# Designing a minibinder against MO25-like protein At5g47540

The target was the MO25-like protein At5g47540 from Pentapetalae.

Target sequence: MLLDRSNSAVMTRYVSSRDNLMILMNLLRESSKSIQIEAFHVFKLFAANQHKPLDIVSILVANRSKLLRLFADFKLDKEDEQFEADKAQVVREIATLEPKEGP

Starting binder sequence: SREELDEALEVARRLIEEIKRSDDPSVRMVKFLAALAIYIMIYERYMGGSDGAFPEKLERAIREQDRFGPGSAREIVRILEYLLRELEKLRRR

Modelled complex:
Amino acid sequence: MLLDRSNSAVMTRYVSSRDNLMILMNLLRESSKSIQIEAFHVFKLFAANQHKPLDIVSILVANRSKLLRLFADFKLDKEDEQFEADKAQVVREIATLEPKEGP
Amino acid sequence: SREELDEALEVARRLIEEIKRSDDPSVRMVKFLAALAIYIMIYERYMGGSDGAFPEKLERAIREQDRFGPGSAREIVRILEYLLRELEKLRRR
Repeated sequence: MLLDRSNSAVMTRYVSSRDNLMILMNLLRESSKSIQIEAFHVFKLFAANQHKPLDIVSILVANRSKLLRLFADFKLDKEDEQFEADKAQVVREIATLEPKEGP
Repeated sequence: SREELDEALEVARRLIEEIKRSDDPSVRMVKFLAALAIYIMIYERYMGGSDGAFPEKLERAIREQDRFGPGSAREIVRILEYLLRELEKLRRR
């Protein structure tokens, strides 16, 4: 990942957008495998946001069971250790998210 | 490194070409979001000490996309190509 902490305010605003999150969640649920893979890579950025606004937290918590089921079924055709590590990290973040003050 | 920057820019250019060829609005939107994330990461990692207007231009482009509703391929490509040119100007400074 090319992420740099020096100017993360722009990334924070990007990953705090409710509309962007809703688009990604719909694509994860209702699209072909190839689109789901691309949506997952962007979704990782939303999951990694340590300063999630309340509306983002509410959406993730309200859909927690669906997201965890989706990720449990989500596998690449070829073995990919980095993908599985990324998925495990996202699953941990979603599974432990608290309604008021995540982590 | 310069090689990592060039590779990231190549990925972004590839996403633009894929958007141009796609007939699916969902494909276009996910690739648009991915390209924006790449631009943000490049700016923050390699150009973050710059006091240029790029962060403001990026945010305006995001707001303008939201205002248009379902993005057309033409508008998405225009926005991404504009931001790429602005990012490349910062690289040359």

Every structure here was modelled, and every effect on binding came from a computed score rather than an experiment.

## Along the binder's second helix

The first variant, Ser26Phe, scored below the starting design. Binder Ser26 had only grazed target Leu27, and with phenylalanine there, the binder could not be placed reliably on the target. A large ring may have fitted poorly where a small polar side chain had been. The starting sequence remained the working design.

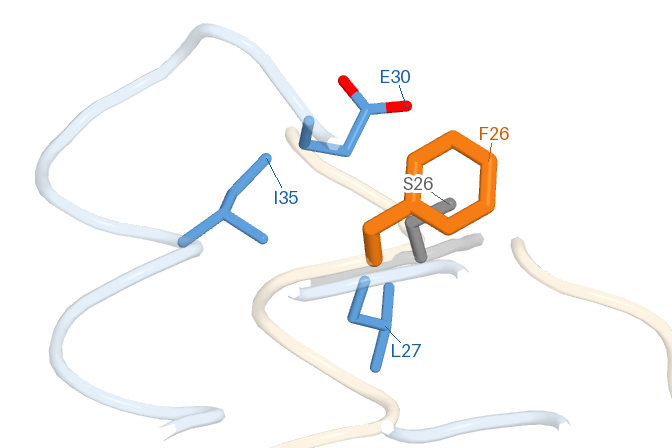
Ser26Phe, with the old side chain in gray, the new one in orange, and target Leu27, Glu30 and Ile35 in blue. Throughout, dashed lines are the polar contacts of just the one model drawn; the description keeps to bonds found in a majority of the models.

Val30Tyr/Arg45Leu was predicted to be harmful. Binder Val30 had nestled against target Leu27, Glu38 and Ala39, whereas binder Arg45 had no consistent partner. The variant's binding geometry was uncertain. Tyrosine could have overfilled the space that valine occupied, but the two replacements were not tested separately.

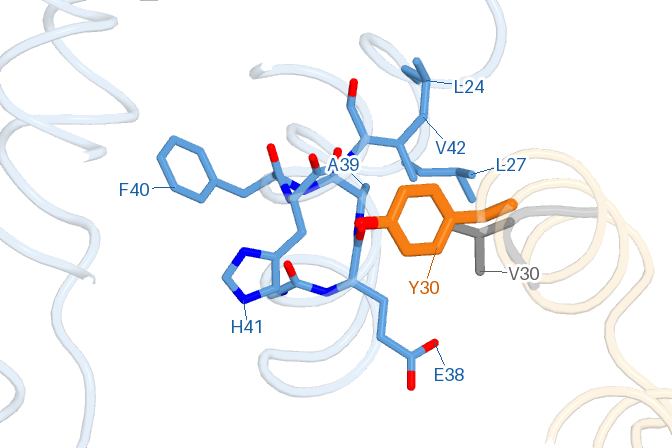
Val30Tyr laid onto the earlier design's pose, with target residues including Leu27, Glu38 and Ala39.

Met29Lys was predicted to be harmless, though it brought no gain and was not kept. Lysine lay against target Ile23 just as methionine had. Its long hydrocarbon stem can probably supply similar packing while leaving the charged tip in water.

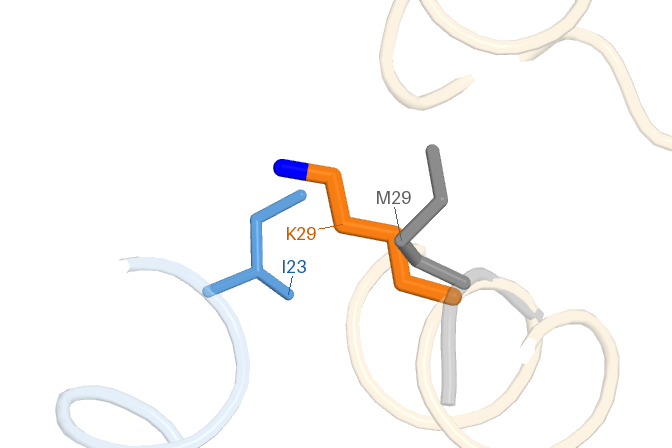
Met29Lys beside target Ile23.

Next came Leu33Ala/Met41Phe, which was inferior by the score. Binder Leu33 had rested against target Tyr14, Ile23 and Leu24, with a backbone hydrogen bond to Tyr14, while binder Met41 had touched target Met1 and Leu2. No dependable arrangement emerged for the variant. Lost hydrophobic packing at position 33 was a plausible cause, although the new ring at 41 could have contributed.

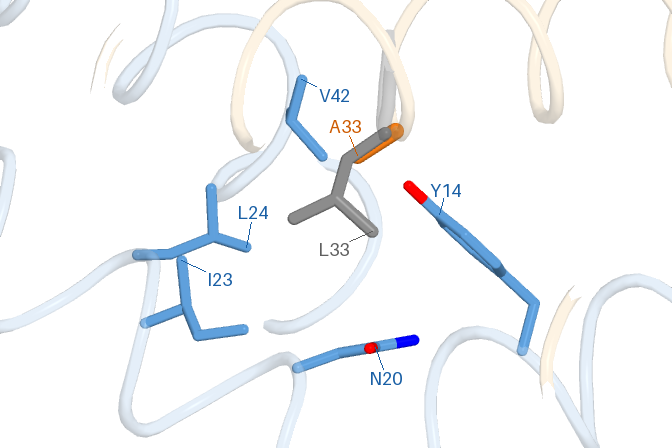
Leu33Ala laid onto the earlier design's pose, near target Tyr14, Asn20, Ile23 and Leu24.

Leu33Phe was expected to be a weaker binder than the working design. The model no longer settled on a clear complex, so the ring's contacts were unknown. Since phenylalanine is also hydrophobic, the result suggested that the site between target Tyr14, Ile23 and Leu24 favored leucine's particular size and shape.

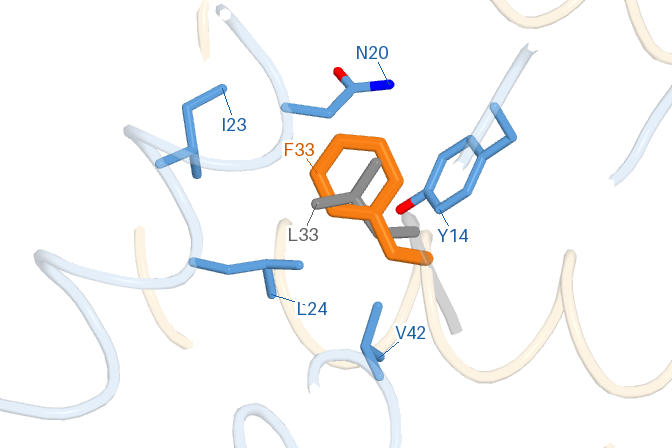
Leu33Phe among target Tyr14, Asn20, Ile23, Leu24 and Val42.

Ala37Phe scored below the working design. The binder's alanine had sat against target Tyr14, and the variant lacked a trustworthy docked position. Alanine lets helices approach closely, so there was probably too little room for a ring.

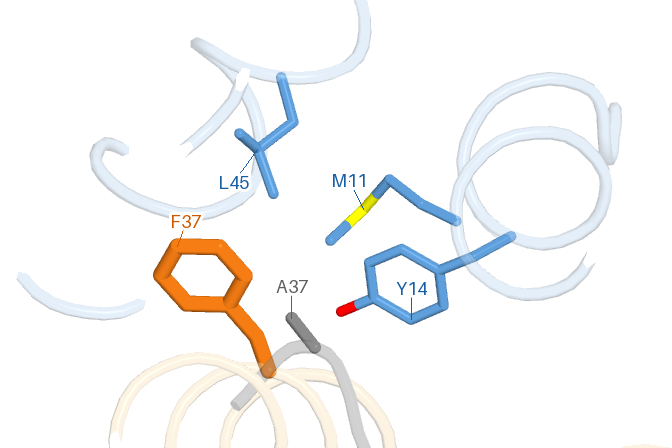
Ala37Phe with target Met11, Tyr14 and Leu45.

The pair Leu33Asp/Glu59Tyr was predicted to be very harmful, and it left the binder's placement unresolved. Aspartate brought a charge to leucine's hydrophobic site, where shedding water would be costly. On the binder's third helix, tyrosine removed the charge with which Glu59 had formed a salt bridge to target Arg13. Either change, or both, could have explained the drop.

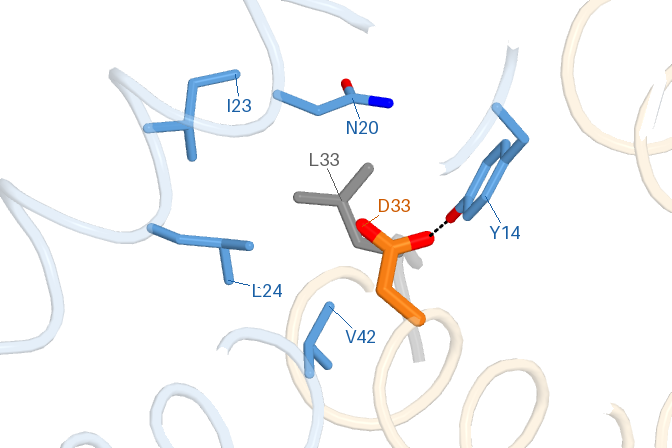
Leu33Asp with target Tyr14, Asn20, Ile23, Leu24 and Val42.

Met29Val/Arg45Tyr was inferior by the score and gave no reliable model of the complex. Valine is shorter than methionine or lysine and less comfortable in a helix, so it may have reached target Ile23 poorly. Binder Arg45 had made no lasting contact, but an effect of replacing it could not be excluded.

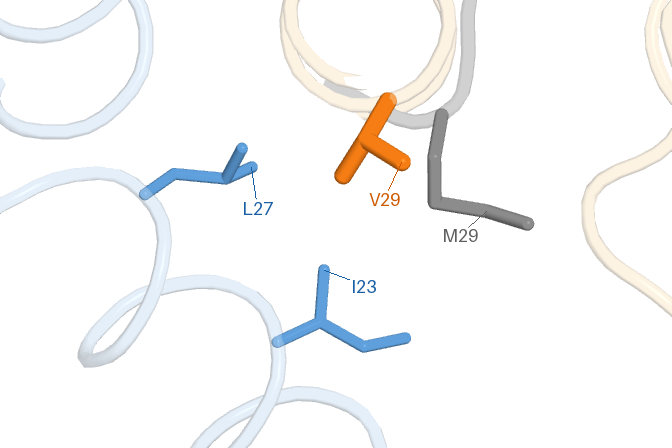
Met29Val laid onto the earlier design's pose, beside target Ile23 and Leu27.

Met41Ile scored about level with the working design and was not adopted. Isoleucine kept the contact with target Leu2 and lost the one with target Met1, which therefore seemed to matter little.

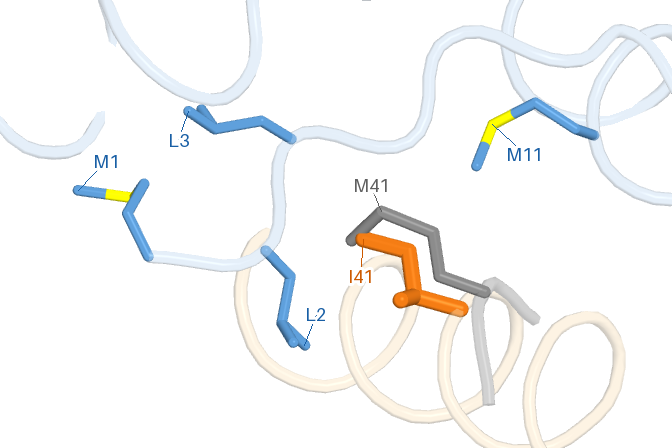
Met41Ile with target Met1, Leu2, Leu3 and Met11.

## Around target Arg13 and Tyr14

Arg63Asp/Arg92Asp was predicted to be helpful and became the working design. Neither binder arginine had engaged the target consistently. The new Asp63, on the third helix, formed a salt bridge with target Arg13, while Asp92, on the fourth, still had no regular partner. Elsewhere, binder Leu58 gained packing against target Val10, and binder Gln65 gained a hydrogen bond to target Asn20. Offering Arg13 an opposite charge was the likeliest explanation, although no variant isolated that replacement.

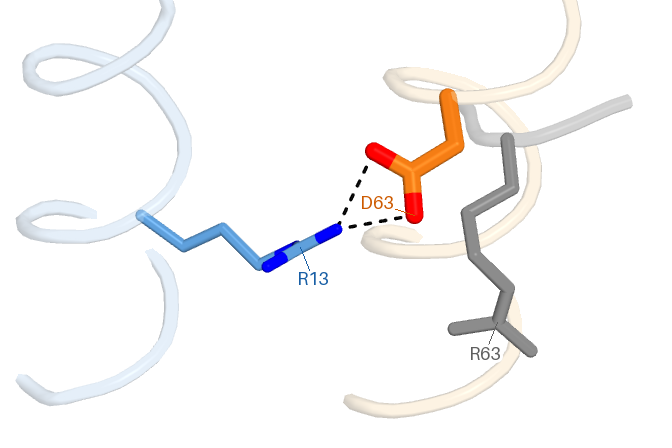
Arg63Asp beside target Arg13.

Ile62Val scored below this new working design. Binder Ile62 had leaned on target Tyr14, but valine, one carbon smaller, kept no persistent contact with the target. Isoleucine's extra reach appeared necessary to meet the ring.

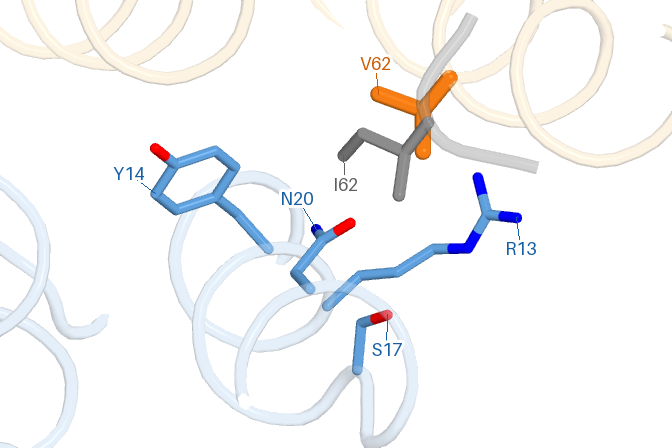
Ile62Val with target Arg13, Tyr14, Ser17 and Asn20.

Leu33Ala/Ile62Val was expected to be a much weaker binder. In the working design, Leu33 packed against target Asn20 and Leu24 and retained its backbone hydrogen bond to target Tyr14, the residue that binder Ile62 also touched. With both side chains trimmed, the binding mode became uncertain. The loss exceeded that of Ile62Val alone, suggesting that leucine's side chain made its own contribution.

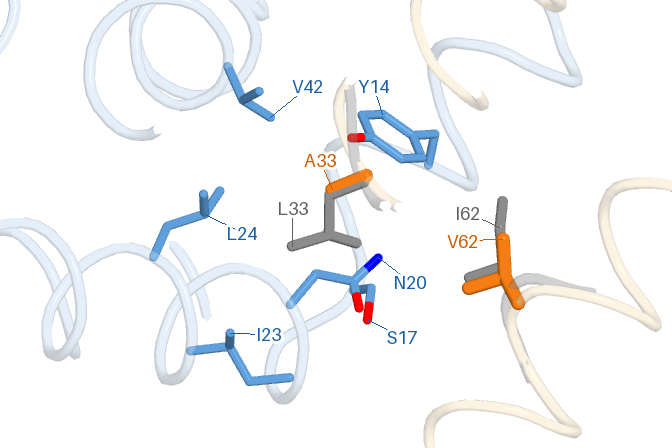
Leu33Ala/Ile62Val laid onto the earlier design's pose, with target residues including Tyr14, Asn20 and Leu24.

Ala37Phe, now tried on the updated working design, was far inferior by the score. Alanine had still been in contact with target Tyr14, and phenylalanine again yielded no convincing complex. The two added aspartates had apparently done nothing to make room here.

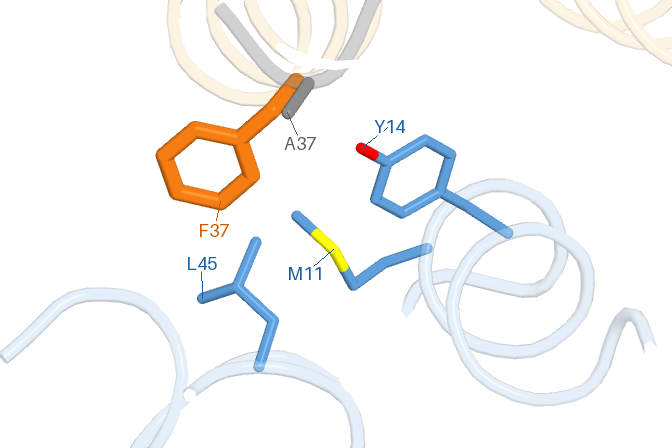
Ala37Phe near target Met11, Tyr14 and Leu45.

## Around target Asp19 and Asn20

Asp66Gly scored far above the working design and was carried forward. Binder Asp66, on the third helix, had held its negative charge close to that of target Asp19. Glycine made no regular target contact, while elsewhere binder Ser26 gained a hydrogen bond to target Glu30. Relief of charge repulsion probably outweighed glycine's usual cost in a helix, illustrating how a replacement can help without forming a contact of its own.

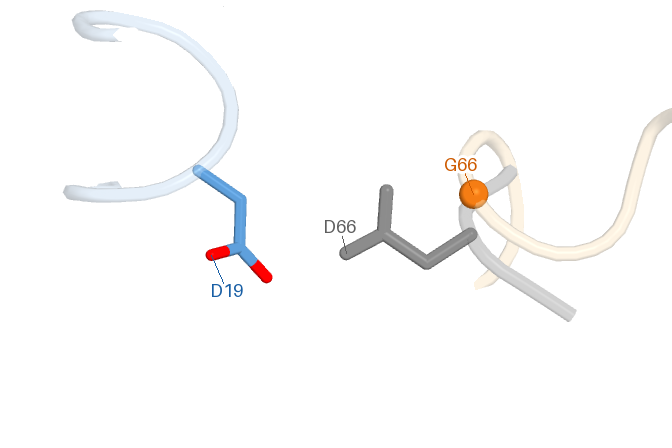
Asp66Gly beside target Asp19.

Leu33His/Ile40Ala was predicted to be strongly harmful. Binder Leu33 had fitted against target Asn20 and Leu24, and binder Ile40 had covered target Val10, Met11 and Tyr14. The variant could not be positioned with confidence. A polar ring at one site and a small methyl group at the other probably eroded the hydrophobic packing, though their shares could not be separated.

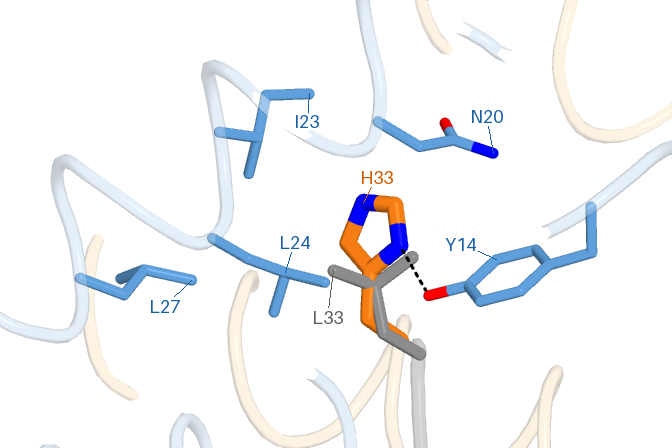
Leu33His with target Tyr14, Asn20, Ile23, Leu24 and Leu27.

Gln65Ser was far superior by the score and became the working design. Serine hydrogen-bonded to target Asn20 as glutamine had, and binder Ile62 gained a backbone hydrogen bond to the same residue. The shorter, less flexible side chain may have let the third helix settle closer, but this modest change in contacts did not fully explain so large a gain.

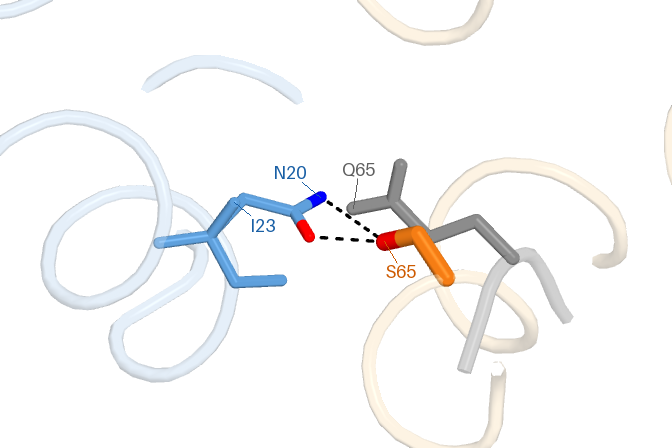
Gln65Ser with target Asn20 and Ile23.

## The whole interface

The best design carried Arg63Asp/Gln65Ser/Asp66Gly/Arg92Asp. It scored far above the starting design, and its interface was predicted with confidence.

Final binder sequence: SREELDEALEVARRLIEEIKRSDDPSVRMVKFLAALAIYIMIYERYMGGSDGAFPEKLERAIDESGRFGPGSAREIVRILEYLLRELEKLRDR

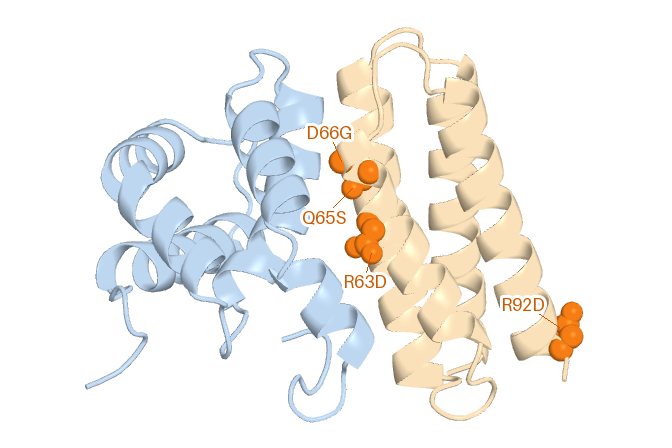
The final complex, with the target in pale blue, the binder in pale orange, and side chains that differ from the start as orange spheres.

The predictions favored a closely fitted hydrophobic face on the binder's second helix. There, Val30 met target Leu27, Ile35, Glu38 and Ala39, and Leu33 met target Asn20 and Leu24. Binder Leu36, Ala37 and Ile40 gathered around target Tyr14, joined by Ile62 from the third helix. Single replacements supported leucine at 33, a small residue at 37 and isoleucine's reach at 62, whereas the tests of positions 30 and 40 involved paired changes. Position 29 tolerated lysine, and position 41 tolerated isoleucine.

Around this core, the favored design used complementary polar groups: acidic residues at binder positions 59 and 63 for target Arg13, and a short hydrogen-bonding side chain at 65 for target Asn20. Binder Lys31 paired with target Glu38, and binder Glu44 hydrogen-bonded to target Ser8 and the backbone of Val10 and Met11, though neither position was varied. The predictions argued against bulky rings at binder positions 26, 33 and 37, against shrinking the core side chains or making them polar, and against a negative charge at 66, next to target Asp19.